The starting design is an 87-residue helical minibinder, and it has no reliably predicted way of sitting on its target, a Ner winged helix-turn-helix DNA-binding domain-containing protein from Pseudomonadota.

Target sequence: MKNGNTIAFSVPKDAGKRREWIKYQLKIRGLSIAELAREHSASRQAVSTALVRSNPRWEHVIAEALDTTPNTLWPERYDPETLIPIPRKMLEAAV

Starting binder sequence: SKAEIKALKKKLLDELIAKIDAGEYNFEPEFKERVKKVVKEAVGYTIEEVEEMLFQALKEIGDEEAEKYDEDIPMLLVKIEKILDIQ

Here is the predicted structure of the unmutated complex.
């Protein structure tokens, strides 16, 4: 049985593969994007958007469901020293 | 100038609408028309307002149908935001 503490080594770097991997990790835990959305009284797309676009609130919800931190799942979206979310417009410009 | 930038944004949004019409996102016809209207009018709104309009439209079609667009709508939002952020 895989320990949640090892998830960082498994997280794909490719954005598309990572999105599919995260959905799979939720599924094997009996969860889903849709269920997380319902639990938080939000649309499915409000939650699923975090898989594509920086959204610290929904990143936290997803990471918590996977027993990890948002910066483990999306290291490129967080300041490596402070772990504060990088504003989306700064992420956009850094490309 | 501000007027030139606004005109460029409208042109780029119209090009995005053309891609939607060409089937790039494979939206069902009624939902497609709703999305195109939001994109057409996007220049008058913030990205947060556009996001809410699209999320409301997804809510109205129901979870099963909306699931088909879980990647398409956020990717479209990325493109719209880049257009709206042009300086």
């Amino acid at each position: 049985m895989k320990n949640g503490n090892t998830i960082a080594f498994s997280v794909p770097k490719d954005a598309g593969k990572r999105r599919e991997w995260i959905k799979y990790q939720l599924k094997i835990r009996g969860l889903s994007i849709a269920e997380l959305a319902r639990e938080h009284s939000a649309s499915r797309q409000a939650v699923s958007t975090a898989l594509v676009r920086s959204n610290p609130r929904w990143e936290h919800v997803i990471a918590e469901a996977l027993d990890t931190t948002p910066n483990t799942l999306w290291p490129e979206r967080y300041d490596p020293e402070t772990l504060i979310p990088i504003p989306r417009k700064m992420l956009e410009a850094a490309v | 100038s501000k007027a030139e930038i606004k005109a460029l944004k409208k042109k780029l949004l119209d090009e995005l609408i053309a891609k939607i019409d060409a089937g790039e996102y494979n939206f069902e016809p009624e939902f497609k028309e709703r999305v195109k209207k939001v994109v057409k009018e996007a220049v008058g709104y913030t990205i947060e307002e556009v996001e809410e309009m699209l999320f409301q439209a997804l809510k109205e079609i129901g979870d099963e149908e909306a699931e088909k667009y879980d990647e398409d709508i956020p990717m479209l939002l990325v493109k719209i935001e880049k257009i709206l952020d042009i300086q």

All structures and binding effects described here are computed, not measured. Each round mutates the incumbent, meaning the best design so far, and is compared with it. Residues belong to the binder unless marked as the target's.

Round 1. What does K59D+A66S do to the starting design?

Prediction: The variant is expected to be a much stronger binder and becomes the incumbent. It now has a defined placement on the target, yet D59 in helix 3 makes no lasting contact, and S66 in the following loop only grazes target R44. These contacts do not explain so large a gain, and neither mutation can be credited alone.

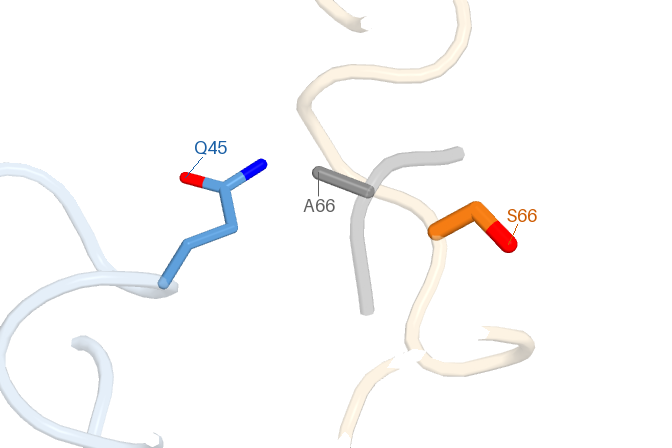
A66S is shown with target Q45, the old side chain in gray, the new one in orange and the target residue in blue. Only one of the repeated predictions is pictured each time, with dashes for its possible hydrogen bonds; only those that persist from model to model count as bonds in the text.

Round 2. How does E65D+E81A compare with the incumbent?

Prediction: Predicted affinity decreases, so the pair is dropped. In helix 4, E81 forms salt bridges with target R53 and R88, although it also lies near the like charge of target E92. Alanine gives up both bridges, which probably outweighs any relief from repulsion. In the loop, D65 adds only a light touch on target R44.

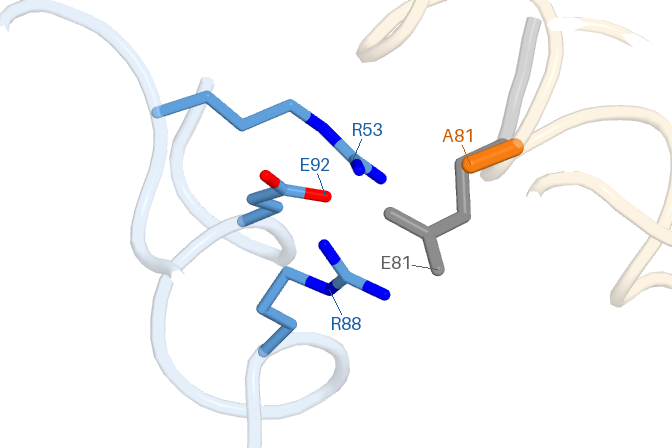
E81A is shown with target R53, R88 and E92.

Round 3. What follows from E65K+K82I?

Prediction: Predicted affinity is about the same, and the incumbent stays. Loop position 65 has no steady contact with either charge. In helix 4, K82 donates a hydrogen bond to the backbone of target E92, whereas I82 rests against that residue. Elsewhere, E51 gains a salt bridge to target R53 and V78 loses its packing on target E92, so the exchanges may cancel.

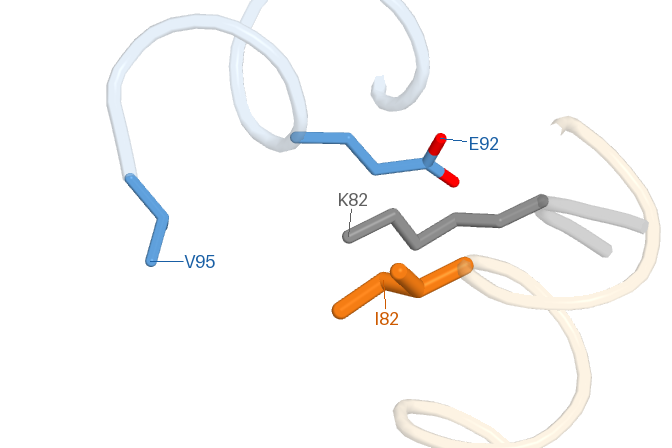
K82I appears beside target E92 and V95.

Round 4. How does the complex respond to D70E+E81L?

Prediction: The pair is predicted to destabilize the complex severely and is discarded. These helix 4 acids form salt bridges in the incumbent, D70 with target R44 and E81 with target R53 and R88. The variant has no dependable placement. Leucine cannot form a salt bridge, and glutamate's extra length may fit poorly at position 70, but the two effects cannot be separated.

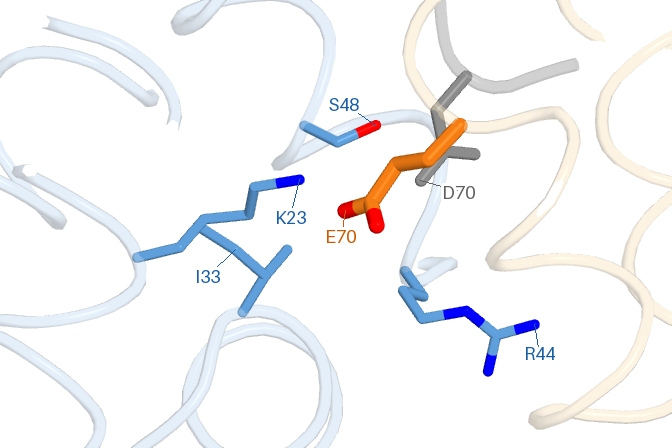
D70E is drawn with target K23, I33, R44 and S48.

Round 5. What is the effect of V78D+K82R?

Prediction: Predicted affinity increases, and both helix 4 mutations join the incumbent. V78 lies against target R53 and E92; D78 keeps the contact with that arginine and adds a salt bridge to it. R82 moves the hydrogen bond from the backbone of target E92 to that of target L91, and leans on target A93. The new charge pair is a plausible source of the gain, though either mutation could contribute.

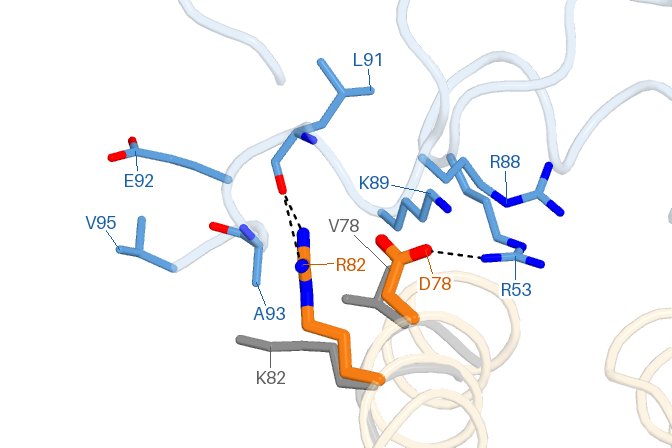
V78D+K82R is shown with target residues including R53, L91, E92 and A93.

Round 6. Where does D63E+R82E leave the design?

Prediction: The predicted effect is roughly neutral, so neither mutation is kept. Loop residue D63 only brushes target Q45, while the longer E63 reaches a salt bridge with target R44. E82 packs against target E92 and gives up the hydrogen bond to target L91. Salt bridges and hydrogen bonds also shift elsewhere, suggesting that gains offset losses.

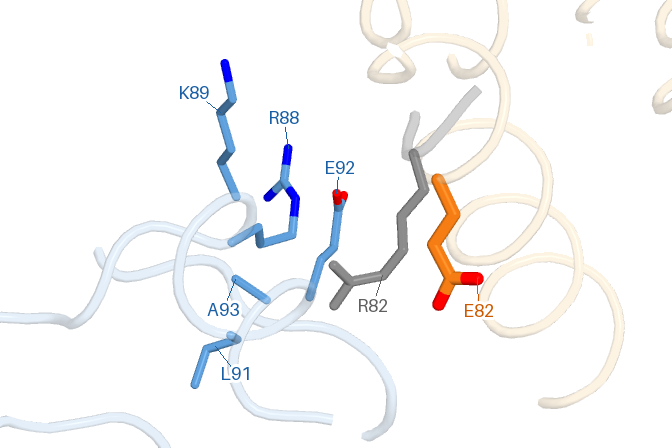
R82E appears with target R88, K89, L91, E92 and A93.

Round 7. What happens with E51F+E64D?

Prediction: This is expected to be a far weaker binder, and the incumbent stands. Beforehand, E51 in helix 3 skims target A46 and T49, and loop residue E64 uses its backbone to hydrogen-bond with target Q45. Afterward, no placement is reliable. The bulky ring may not fit, or aspartate may alter the loop's shape, but the old contacts leave the cause open.

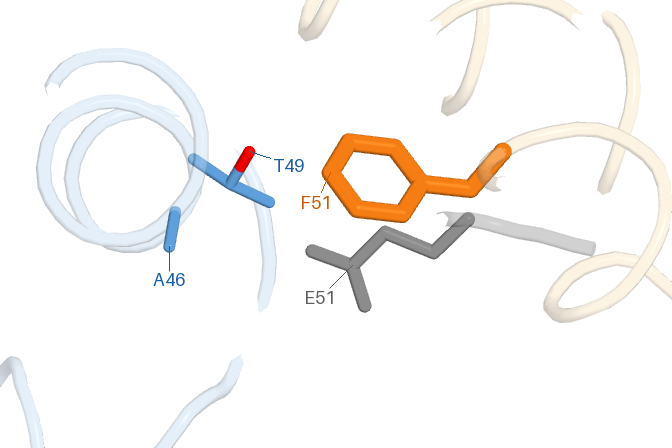
E51F is drawn beside target A46 and T49.

Round 8. How does F55D+R82K fare?

Prediction: Predicted affinity decreases sharply, and the pair is set aside. F55 in helix 3 covers target Q45 and A46 in the incumbent, while the variant has no settled position. Replacing a broad nonpolar ring with a small charged group that is costly to bury is the likelier cause, since lysine at least preserves the charge at position 82.

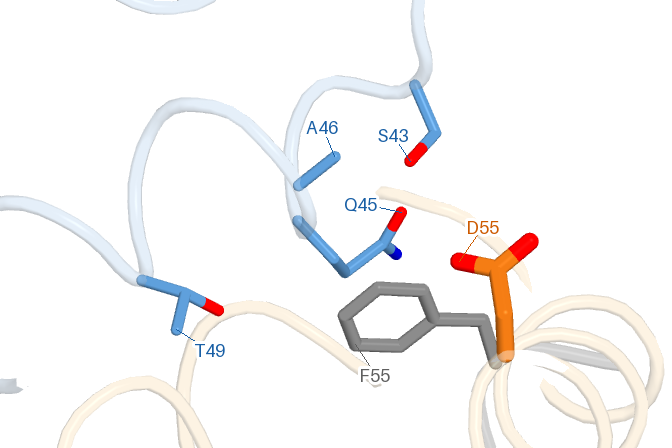
F55D is shown with target S43, Q45, A46 and T49, with the variant laid onto the earlier design's pose.

Round 9. What comes of E65I+E81R?

Prediction: The predicted effect is strongly negative, so nothing carries forward. E65 makes only glancing contact with target R44 and Q45, but E81 pairs with target R53 and R88. Arginine would put a positive charge beside those positive side chains, which may be why the binder no longer docks convincingly.

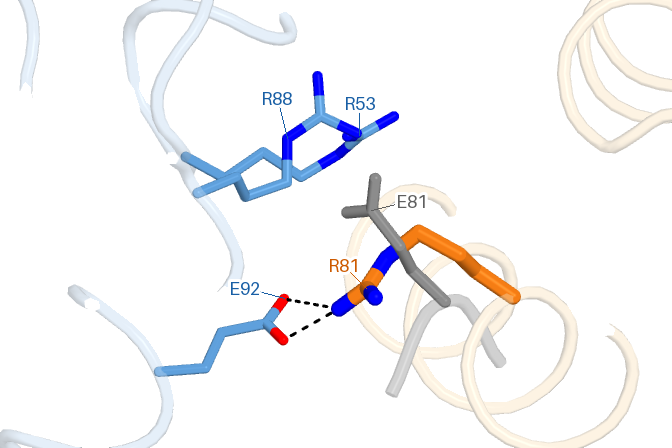
E81R appears with target R53, R88 and E92.

Round 10. Does L77D+R82L change the outlook?

Prediction: The variant is expected to be a much weaker binder and is not retained. In helix 4 of the incumbent, L77 lies along target R53, and R82 hydrogen-bonds to the backbone of target L91. The variant cannot be placed with confidence. Aspartate offers less packing surface, and a leucine side chain cannot donate that bond. Putting an acid near a target arginine is evidently no guarantee of a gain.

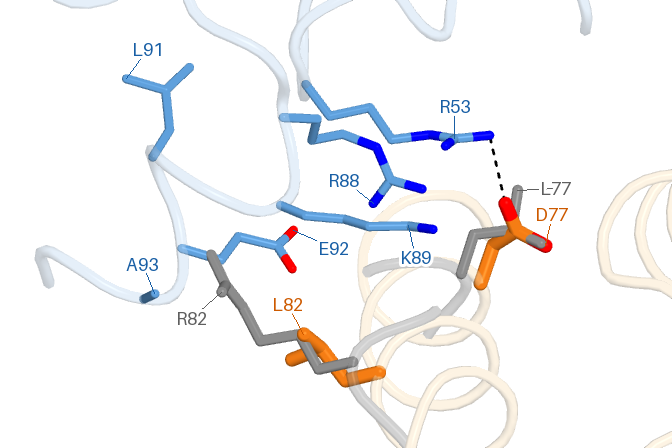
L77D+R82L is drawn with target residues including R53, L91 and A93.

Round 11. What does E67R+L77Q bring?

Prediction: These mutations are predicted to destabilize the complex greatly, leaving the incumbent in place. The binder adopts a different pose. Loop position 67 goes from grazing target R44 to packing against target R88, and position 77 moves from target R53 to target Q45. The new contacts reflect a rearranged interface that apparently fails to make up for the old one.

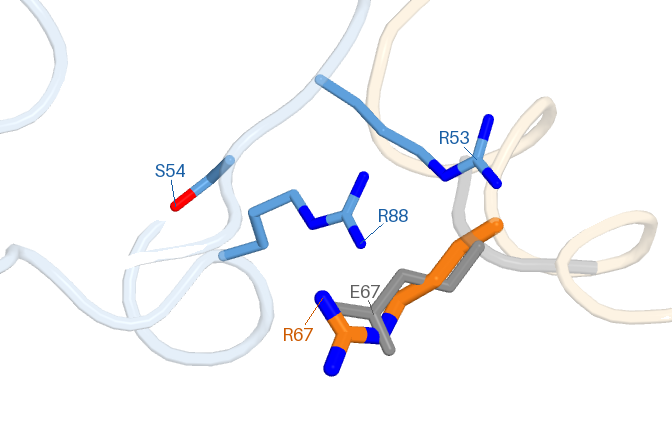
E67R is shown with target R53, S54 and R88, with the old binder laid onto the new pose.

Round 12. How does E71D+D78A affect the design?

Prediction: The predicted effect is negative, and the pair is dropped. In helix 4, E71 both packs against target R19 and forms a salt bridge with it; the shorter D71 keeps only the bridge. A78 still contacts target R53 but has no charge to pair with it. Either loss could matter, as could the disappearance of the loop's backbone hydrogen bonds to target R44 and Q45.

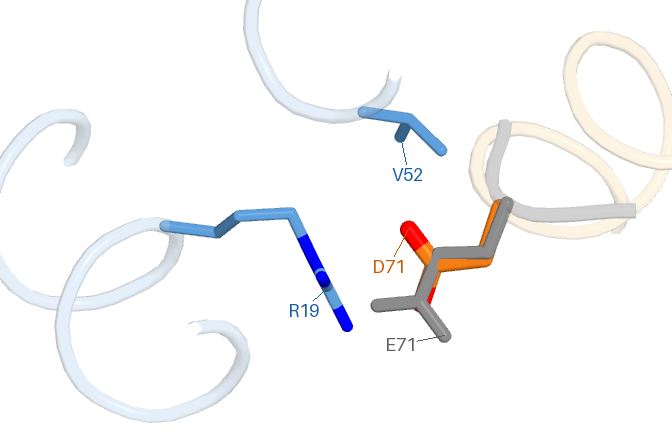
E71D appears beside target R19 and V52.

Round 13. What results from E67W+R82S?

Prediction: A large decrease in predicted affinity leaves the incumbent unchanged. Despite its size, W67 only brushes target R44, as glutamate does. S82 loses the contacts with target L91 and A93, perhaps because serine is too short to reach. The backbone hydrogen bonds from E64 and S66 also go, although S66 gains another hydrogen bond to target R44, so a disturbed loop may contribute.

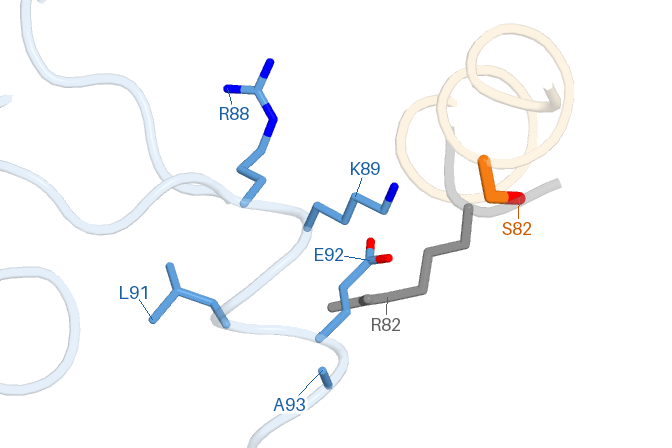
R82S is drawn with target R88, K89, L91, E92 and A93.

Round 14. How does F55T+P74R turn out?

Prediction: A far weaker binder is expected, and both mutations are discarded. In the incumbent, F55 rests on target Q45 and A46, while P74 in helix 4 nestles against target T49, V52 and R53. The variant has no clear binding position. Threonine probably covers too little surface, and a long, positive arginine may suit neither proline's space nor the neighboring target R53.

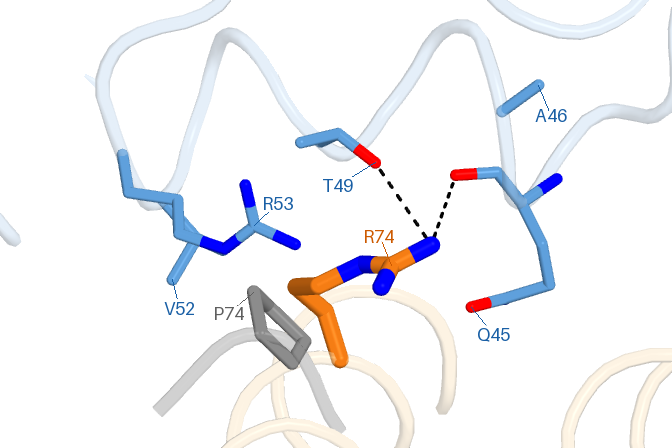
P74R is shown with target Q45, A46, T49, V52 and R53.

Round 15. What does D70P+E71R mean for the complex?

Prediction: The pair is predicted to destabilize it severely and is not kept. D70 has a salt bridge to target R44 and a hydrogen bond to target S48, and proline can supply neither. E71R turns an attraction to target R19 into a likely repulsion. Together, these changes could explain why no trustworthy pose emerges.

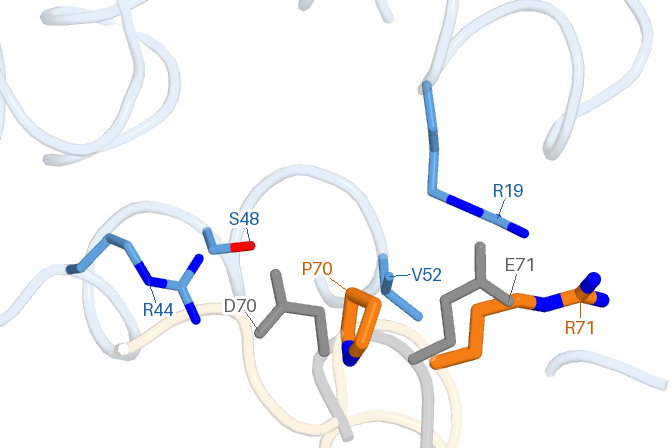
D70P+E71R appears with target R19, R44, S48 and V52, with the variant laid onto the earlier design's pose.

Round 16. How does D78A+R82K measure up?

Prediction: Predicted affinity is essentially unchanged, and the incumbent remains. A78 loses the salt bridge to target R53, while K82 finds hydrogen bonds to the backbone of target A93 and V95 and packs against the latter. Either lysine compensates or the bridge at position 78 contributes little. The latter reading would point toward E71D as the trouble in round 12.

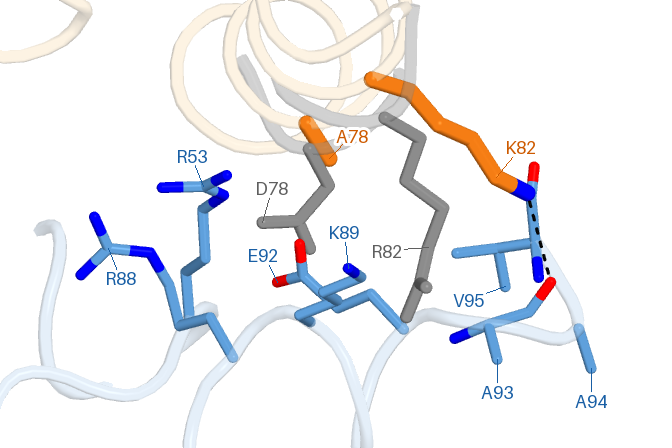
D78A+R82K is drawn with target residues including R53, E92, A93 and V95.

Round 17. What happens with K32R+E71L?

Prediction: The pair is predicted to stabilize the complex, and the variant becomes the incumbent. Position 32 in helix 2 has no persistent target contact before or after. L71 gives up the salt bridge to target R19 but still packs against it, and removes a negative charge close to target E20. Leucine may suit the arginine's hydrocarbon stem while easing repulsion, though an indirect effect of K32R cannot be excluded.

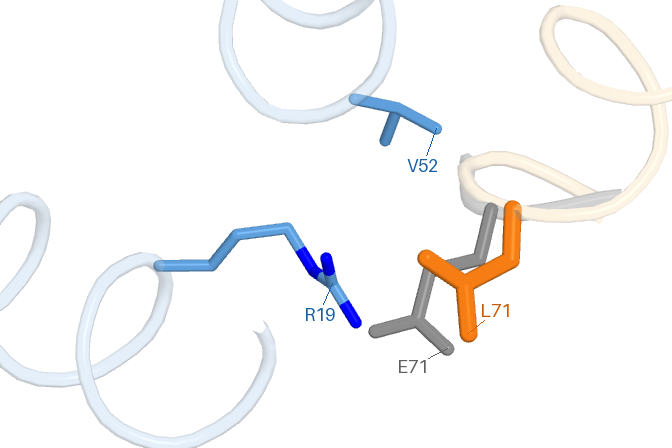
E71L is shown beside target R19 and V52.

Round 18. What is the effect of F55L+L77F?

Prediction: Predicted affinity decreases steeply, so the incumbent holds. F55 packs against target Q45 and A46, and L77 against target R53; with the two side chains exchanged, the binder has no reliable placement. Both positions stay nonpolar, which suggests that size and shape matter at one or both.

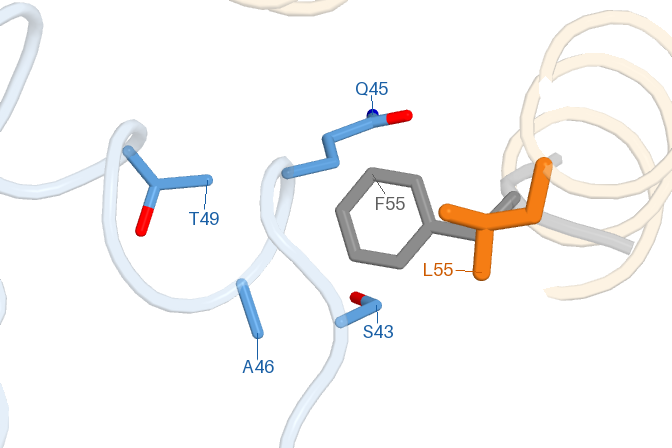
F55L appears with target S43, Q45, A46 and T49.

Round 19. How does the design respond to P74W+L77W?

Prediction: The predicted effect is strongly negative, and neither mutation is adopted. P74 and L77 sit about a helical turn apart and both contact target R53, with P74 also meeting target T49 and V52. The variant's position is uncertain, plausibly because two large rings overcrowd this patch.

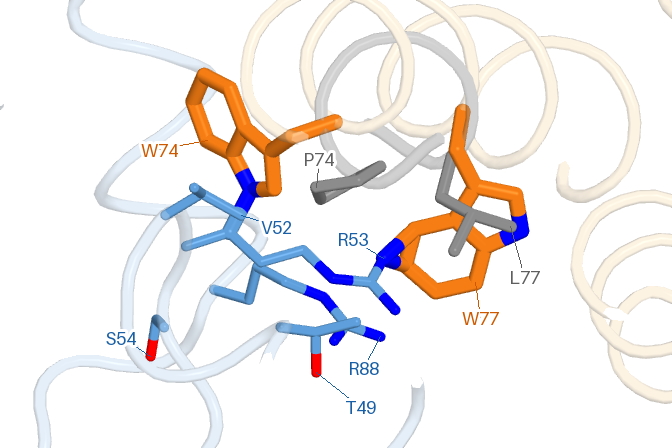
P74W+L77W is drawn with target T49, V52, R53, S54 and R88.

The best design overall is the incumbent from round 17, carrying K32R+K59D+A66S+E71L+V78D+K82R. It has a confidently modelled interface and is expected to be a much stronger binder than the starting design.

Final binder sequence: SKAEIKALKKKLLDELIAKIDAGEYNFEPEFRERVKKVVKEAVGYTIEEVEEMLFQALDEIGDEESEKYDLDIPMLLDKIERILDIQ

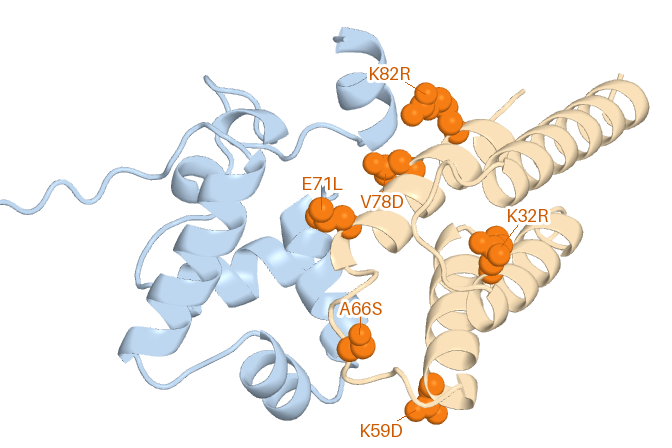
The whole final complex is shown with the target in pale blue, the binder in pale orange and the side chains that differ from the start as orange spheres.

The predictions favor a binder whose helix 4 meets the target's arginines with a mixture of acids and nonpolar side chains. Because mutations come in pairs, the preference at each position is an inference. The main acids are D70, facing target R44 and S48, and E81, bridging target R53 and R88. D78 also pairs with target R53 but appears more replaceable. Against target R19, the predictions favor leucine at position 71, where packing seems to count for more than a salt bridge.

They also favor keeping the shapes of the packing residues: aromatic F55 on target Q45 and A46, compact P74 on target T49, V52 and R53, and aliphatic L77 on target R53. L58 adds packing on target Q45, and the backbones of E64 and S66 hydrogen-bond to target Q45 and R44, respectively. Position 82 tolerates several side chains, with arginine forming a salt bridge to target E92 in the final model. D59 and S66 are worth keeping together, although their benefit is unexplained.

The predictions disfavor designs that remove the acid at 81, replace D70, put a small polar residue at 55 or a polar one at 77, exchange F55 and L77, or add bulk at 74 and 77.